# Fitting a nanobody to proteasome assembly chaperone 3

How do you cover an oily surface while satisfying the polar groups around it? This site on proteasome assembly chaperone 3, from Hymenoptera, offers strands rich in aromatic and aliphatic side chains, bordered by charges and loop backbone. Every verdict on binding here comes from scoring the interface of a predicted structure, so structures and outcomes alike are computed rather than measured.

Target: MPKSTYNCGILVNGNHTDIVLKIYSNRLFLIVTQFEKLGSLVTVNRGSPINQFDSDIYTAQTIFGNDSEKIHAAARYIAESIKIDRPLLISIALKDYELLTVKKIVAAIKKVKEN

Starting nanobody: EVQLLESGGGEVQPGGSLRLSCAASGFTFDFLILSWYRQAPGKQREWVSTILLGGRSNYAESVKGRFTISRDNAKNTLYLQMSSLRAEDTAVYYCATLDLADENSPLGGFDYWGQGTLVTVKP

Predicted starting complex, target first:
């Protein structure tokens, strides 16, 4: 079972956006979708620091769905911005992956945990 | 121990239908992300469909509108209803799972795979 579950529905650039955050002991599971369908599933980890001090590198890997750099970049940006403390598993489906859109998504994710 | 067992494969005519099943044992089913993959001879394994606990799902473009993924949590069973089958659907079909409750998961993909069930669509 997840330790905590948070969810909300909001508008981002006029598009209905469902956000679900499930907090597990060993990972975070995040759903962000502007469609009725499941989006790409991507894992994001903080990189293994070869020199033991490079903990700010985030690596993204697609498990299923569209394997594109824009999705990976969005997933890494979200992971860094919410300061994940465990591996992130994110299902993401947006109408666009522009930086301003992703920044609004980050703000919404941070707010959903506060409510 | 944990096991995934596929069944329901067989030979079928073009345009026909089959229903695949994947029985999951040794899991806490509520924590599973469940998927179907397939592998045709000489090709890389390809993703077919995935379903989450809440029923939200997605499909590879090549199967949208023809295949339906579902799960029966009371029976710990994943299904793939295939219709309008074509020769290019001929493959070994695998179910795979990612257990969100498994602390030892490397998060690099699906942790457990079945042995596969063969689907052959006759020319």
């Amino acid at each position: 079972m997840p330790k905590s579950t948070y969810n909300c529905g909001i508008l981002v650039n006029g598009n209905h956006t469902d956000i679900v955050l499930k907090i597990y002991s060993n990972r975070l599971f995040l759903i962000v979708t502007q469609f009725e369908k499941l989006g790409s599933l991507v894992t994001v980890n903080r990189g293994s620091p070869i020199n033991q001090f490079d903990s700010d590198i985030y690596t993204a890997q697609t498990i299923f769905g569209n394997d594109s750099e824009k999705i990976h970049a969005a997933a890494r940006y979200i992971a860094e911005s919410i300061k994940i403390d465990r591996p992130l598993l994110i299902s993401i489906a947006l109408k666009d992956y522009e930086l301003l859109t992703v920044k609004k998504i980050v703000a919404a994710i941070k707010k959903v945990k506060e409510n | 121990e944990v096991q995934l067992l596929e069944s329901g494969g067989g030979e079928v005519q073009p345009g026909g239908s089959l229903r695949l099943s994947c029985a999951a044992s040794g899991f806490t089913f509520d924590f599973l992300i469940l998927s179907w993959y397939r592998q045709a001879p000489g090709k890389q394994r390809e993703w077919v469909s995935t379903i989450l606990l809440g029923g939200r799902s997605n499909y590879a473009e090549s199967v949208k509108g023809r295949f339906t993924i579902s799960r029966d949590n009371a029976k710990n069973t994943l299904y793939l209803q295939m219709s309008s089958l074509r020769a290019e659907d001929t493959a070994v079909y695998y179910c795979a799972t990612l257990d969100l409750a498994d602390e030892n998961s490397p998060l690099g993909g699906f942790d457990y795979w079945g042995q596969g069930t063969l689907v052959t669509v006759k020319p």

Numbering runs sequentially along each chain, with no antibody scheme. Each trial alters the working design, the best variant so far.

## CDR3 and CDR1

Problem 1. The binder's L100 rests on target Y24, R27 and F29, its S105 grazes R27, and its L107 lies against R27 and P87. What does L100G/S105G/L107R do?

Solution. Predicted affinity is lower, and we keep the starting design. No reliable pose emerges. Losing the leucines probably removes packing, and glycines may loosen the loop, but these effects cannot be separated.

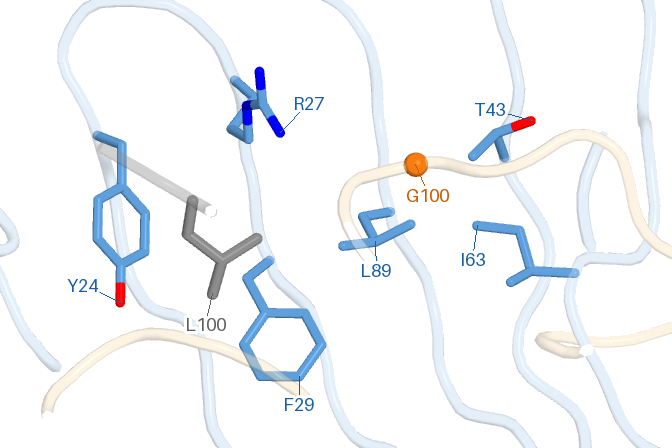
L100G overlaid on the earlier pose near target Y24, R27 and F29, with the old side chain gray, the new orange and target residues blue. The close-ups each come from a single predicted structure, whose polar contacts are dashed; the description keeps to bonds found in a majority of the models.

Problem 2. In CDR1, F31 only brushes target Y24. How does F31D fare?

Solution. The predicted effect is strongly positive, and D31 joins the working design. It hydrogen-bonds to the target's M1 backbone and Y24, and both it and binder A101 pack against that tyrosine. A carboxylate can accept hydrogen bonds that a phenyl ring cannot, which probably explains the gain.

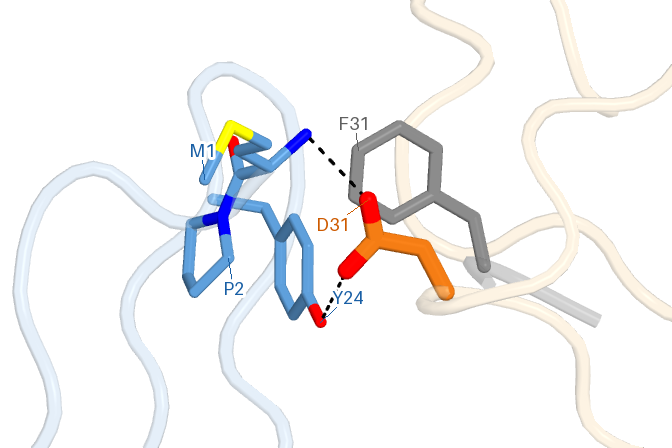
F31D beside target M1, P2 and Y24.

## Across the binding loops

Problem 3. Binder L52 touches target F29, I31 and L38. Binder N58 packs against L38 and hydrogen-bonds to its backbone, while the backbone of binder D102 bonds to target N26. What follows from L52M/N58M/D102Y?

Solution. It is predicted to impair binding severely and is set aside. The pose becomes uncertain. Methionine cannot reproduce asparagine's side-chain hydrogen bonding, though any of the replacements could be responsible.

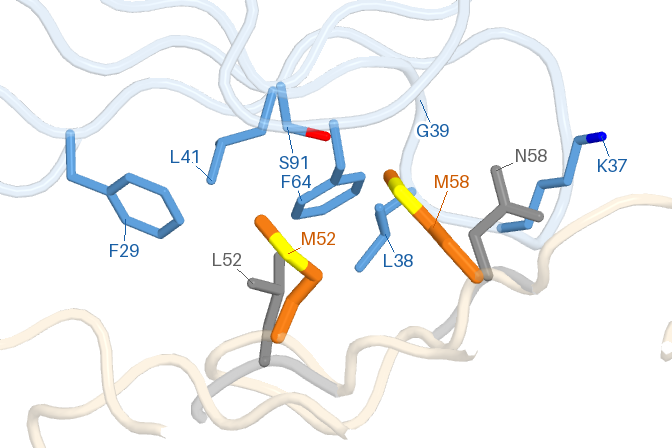
N58M and L52M overlaid on the earlier pose near target F29, L38 and G39.

Problem 4. Binder D31 bonds to target M1 and Y24. What about the similarly shaped side chain in D31L?

Solution. Predicted affinity is far lower, so D31 stays. The variant finds no dependable pose. Leucine and phenylalanine both trail aspartate badly, suggesting that this spot rewards polar bonding over hydrophobic bulk.

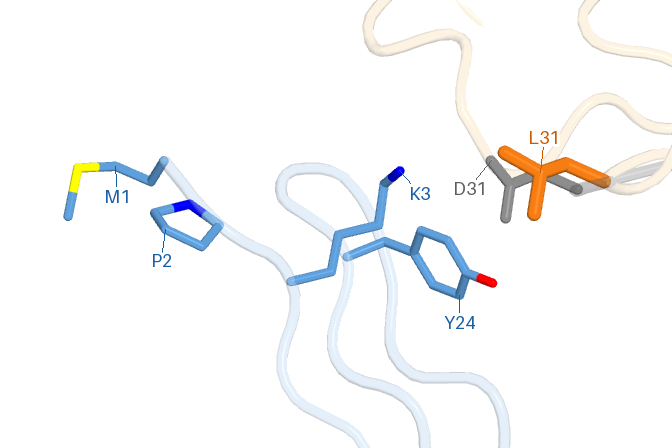
D31L beside target M1, P2, K3 and Y24.

Problem 5. P106 in CDR3 has no consistent partner on the target. What would you expect of P106D?

Solution. The predicted effect is about neutral, and we retain proline. Aspartate finds no steady partner either, which may be why the new charge matters so little.

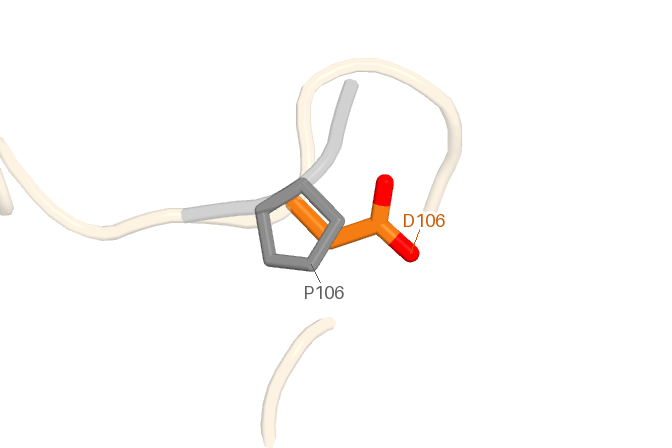
P106D, with no target residue near enough to draw.

## CDR2 and the CDR3 rim

Problem 6. Binder R56 forms a salt bridge with target D18. In CDR3, S105 now hydrogen-bonds to target R27, and L107 touches R27 and P87. How does R56L/S105V/L107H compare?

Solution. It is predicted to improve binding and becomes the working design. L56 lies along target T33, E36, K37 and L38, V105 only skims R27, and H107 keeps P87. Binder S57 and N58 lose their bonds to the target's L38 backbone, with N58 switching to G39, and binder K64 no longer sits near the like charge of target K37. Broader packing and less repulsion may outweigh the lost bonds, although no single replacement can claim the credit.

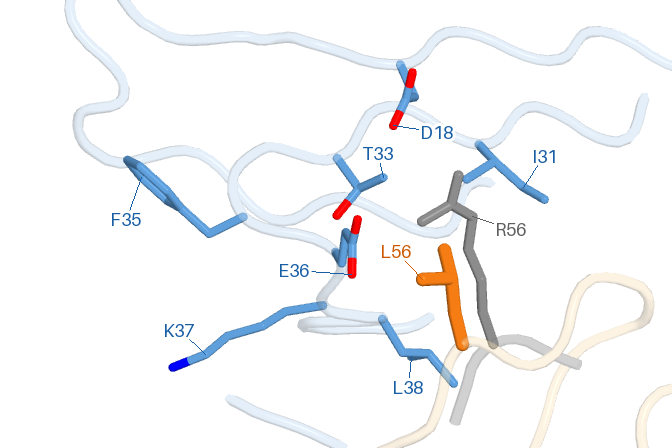
R56L among target D18, T33, E36, K37 and L38.

Problem 7. Binder L56 occupies that patch around target L38, and binder E103 hydrogen-bonds to target S25. What happens with L56F/E103R?

Solution. The predicted effect is negative, and neither replacement is kept. Yet F56 adds contacts with target D18 and I31, R103 still bonds to S25, and the bonds to the L38 backbone return in place of the one to G39. These contacts do not explain the decline.

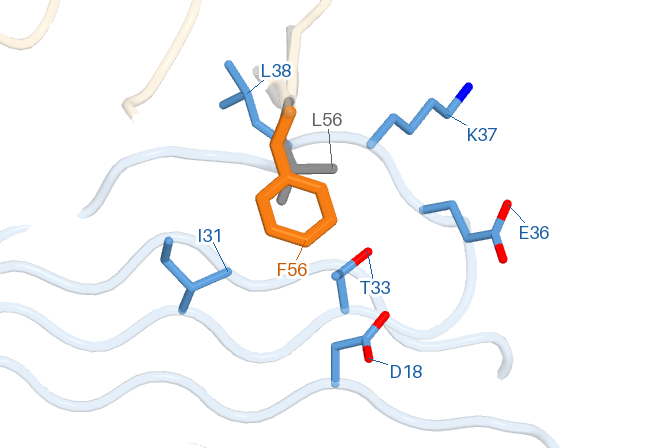
L56F among target D18, I31, T33 and L38.

## CDR3 on the strand face

Problem 8. Binder L100 sits on the rings of target Y24 and F29. What does the shorter side chain of L100V do?

Solution. Predicted affinity is lower, so leucine remains. V100 keeps both rings, touches target R27 and makes backbone hydrogen bonds to N26 and R27, but binder L98 leaves target L89. The loop may shift to accommodate valine at the expense of neighbouring packing.

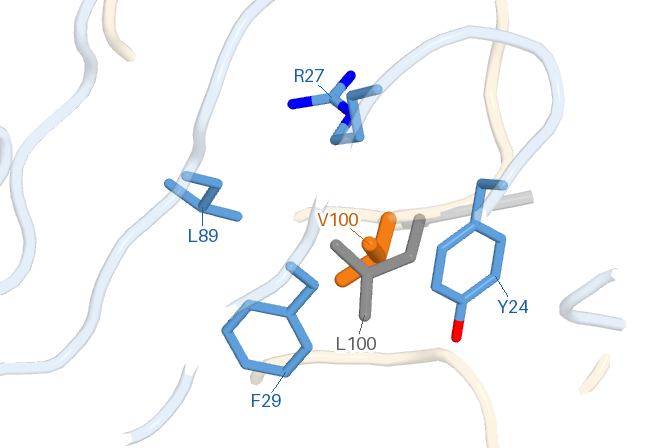
L100V facing target Y24, R27, F29 and L89.

Problem 9. Start again from leucine on the same rings. How does L100T perform?

Solution. The predicted effect is strongly negative, and we discard it. No trustworthy pose results. Threonine has nearly valine's shape, so the larger loss plausibly reflects a hydroxyl placed in hydrophobic surroundings.

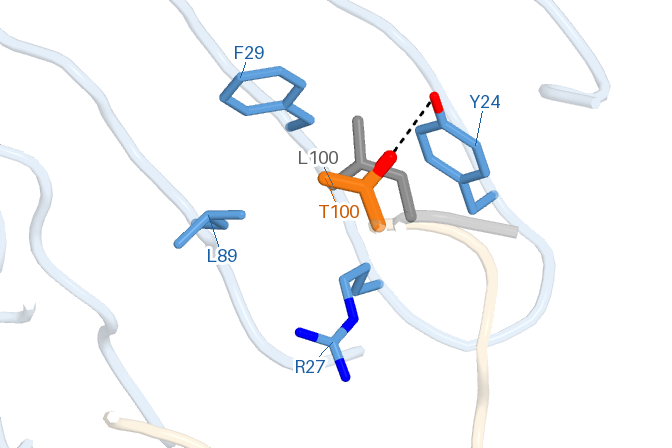
L100T facing target Y24, R27, F29 and L89.

Problem 10. And if L100M exchanges that leucine on target Y24 and F29 for an unbranched chain?

Solution. Methionine is predicted to impair binding, and L100 again stays. M100 reaches both rings, but binder A101 loses Y24 and binder N58 loses its bond to target G39. Shape appears to matter here as well as hydrophobicity.

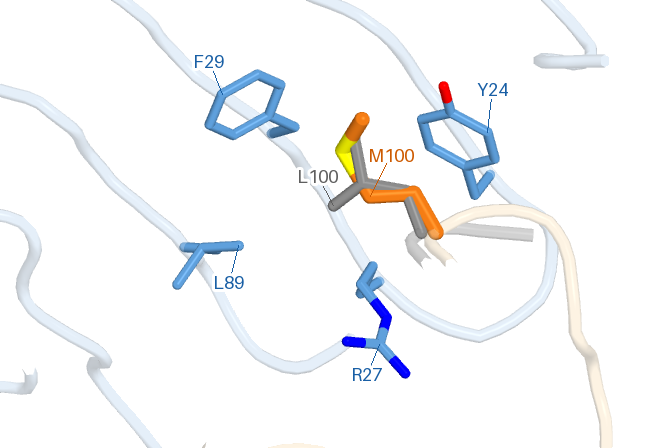
L100M facing target Y24, R27, F29 and L89.

Problem 11. Binder G108 lightly touches target I63, while binder F110 leans on I63 and F64. What comes of G108L/F110K?

Solution. Predicted affinity is much lower, and the working design stands. The complex cannot be placed with confidence. Lysine may bring an uncompensated charge to an oily patch, and leucine may crowd the space around glycine.

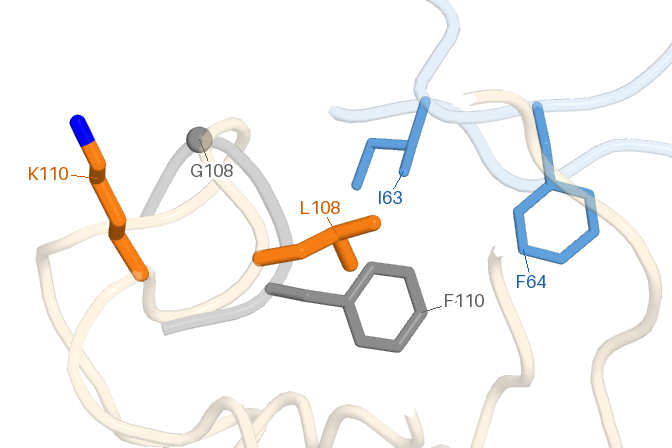
G108L and F110K overlaid on the earlier pose near target I63 and F64.

Problem 12. Binder L100 and A101 both touch target Y24, and L100 also meets F29. What is your guess for L100F/A101I?

Solution. The pair is predicted to impair binding greatly and is dropped. Without a settled pose, crowding from the larger neighbours is only a plausible explanation.

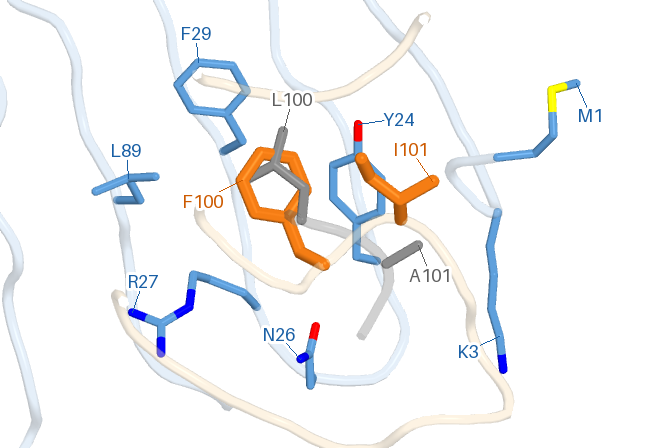
L100F and A101I overlaid on the earlier pose near target Y24, R27 and F29.

## CDR2 and its neighbouring loops

Problem 13. T28 in CDR1 has no regular target contact, and L53 in CDR2 packs against target K22 and F29. What does T28N/L53F do?

Solution. Predicted affinity is higher, and both replacements enter the working design. N28 just reaches target M1, while F53 keeps K22 and F29. A ring may cover the lysine's hydrocarbon stem and the adjacent aromatic more fully, but a contribution from N28 cannot be excluded.

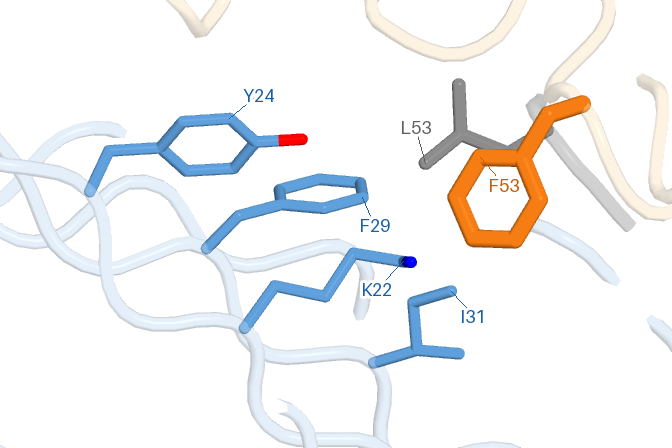
L53F beside target K22, Y24, F29 and I31.

Problem 14. Binder T50 touches target L38 and F64, binder L56 spans T33, E36, K37 and L38, and binder D102 makes a backbone bond to N26. How does T50S/L56A/D102R fare?

Solution. The predicted effect is negative, so nothing carries forward. S50 retains only F64 and A56 only L38, while R102 preserves the backbone bond and binder I33 gains target L41. Thinner packing is a likely cause, though the charge reversal could contribute.

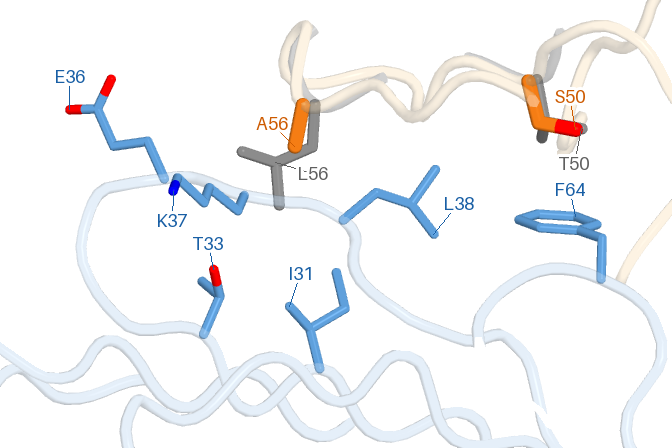
L56A and T50S near target T33, K37, L38 and F64.

Problem 15. With binder L56 on that same patch and binder H107 against target P87, what follows from L56R/H107G?

Solution. It is predicted to impair binding, and we keep L56 and H107. R56 regains the salt bridge to target D18 and touches T33 and K37, while binder S57 and N58 return to the L38 backbone, giving up G39. G107 leaves P87 and merely grazes target R27. The recovered bonds apparently do not repay the packing given up by these replacements.

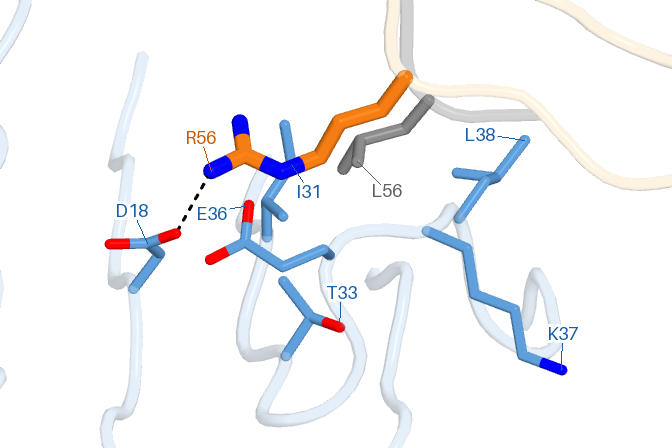
L56R among target D18, T33, K37 and L38.

Problem 16. Binder F53 rests on target K22 and F29, binder N58 bonds to the G39 backbone, and binder A101 touches Y24. What about F53W/N58I/A101V?

Solution. Predicted affinity is far lower, leaving the working design unchanged. No clear pose is found. Isoleucine lacks asparagine's amide, and tryptophan or valine may be too bulky, but the trial cannot distinguish these causes.

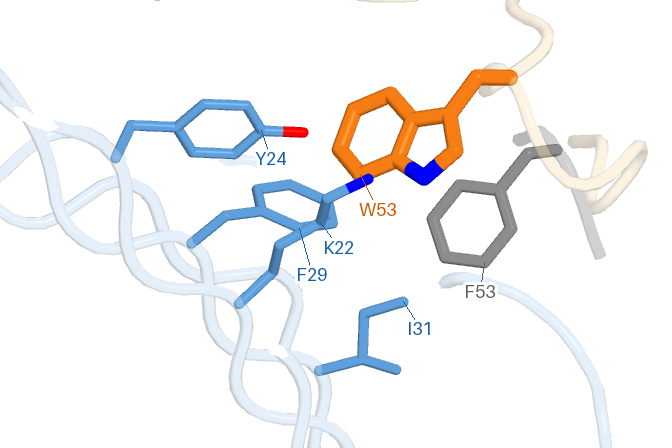
F53W beside target K22, Y24, F29 and I31.

## The whole interface

The best design carries T28N/F31D/L53F/R56L/S105V/L107H. Its interface is confidently modelled, and its predicted affinity is far higher than that of the start.

Its sequence: EVQLLESGGGEVQPGGSLRLSCAASGFNFDDLILSWYRQAPGKQREWVSTILFGGLSNYAESVKGRFTISRDNAKNTLYLQMSSLRAEDTAVYYCATLDLADENVPHGGFDYWGQGTLVTVKP

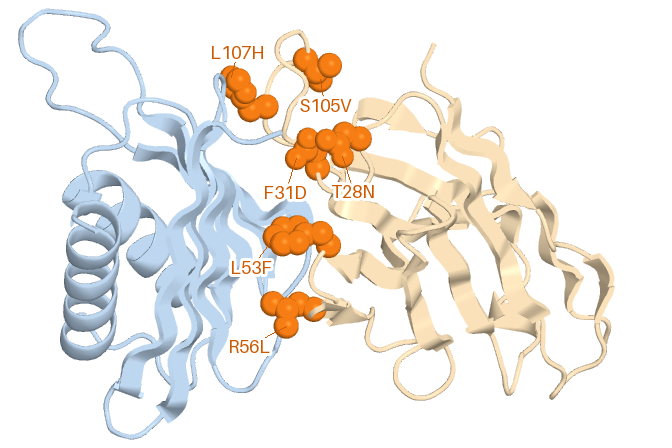
The whole final complex, with the target pale blue, the binder pale orange and side chains that differ from the start as orange spheres.

What does this target want? The predictions most clearly favor aspartate at binder position 31, bonding to target M1 and Y24, and leucine at binder position 100, fitted against Y24 and F29. Single replacements support both.

With less certainty, they favor hydrophobic cover from binder L52, F53 and L56 across target F29 and L38, and from F110 on target I63 and F64. Binder T50, a small A101 and H107 add packing, while a polar N58 meets the target's backbone.

The predictions argue against hydrophobic residues at binder position 31 and polar or differently shaped ones at 100. Combined replacements also suggest avoiding charge at 110, nonpolar residues at 58, extra bulk at 101, and the sacrifice of packing for a salt bridge at 56.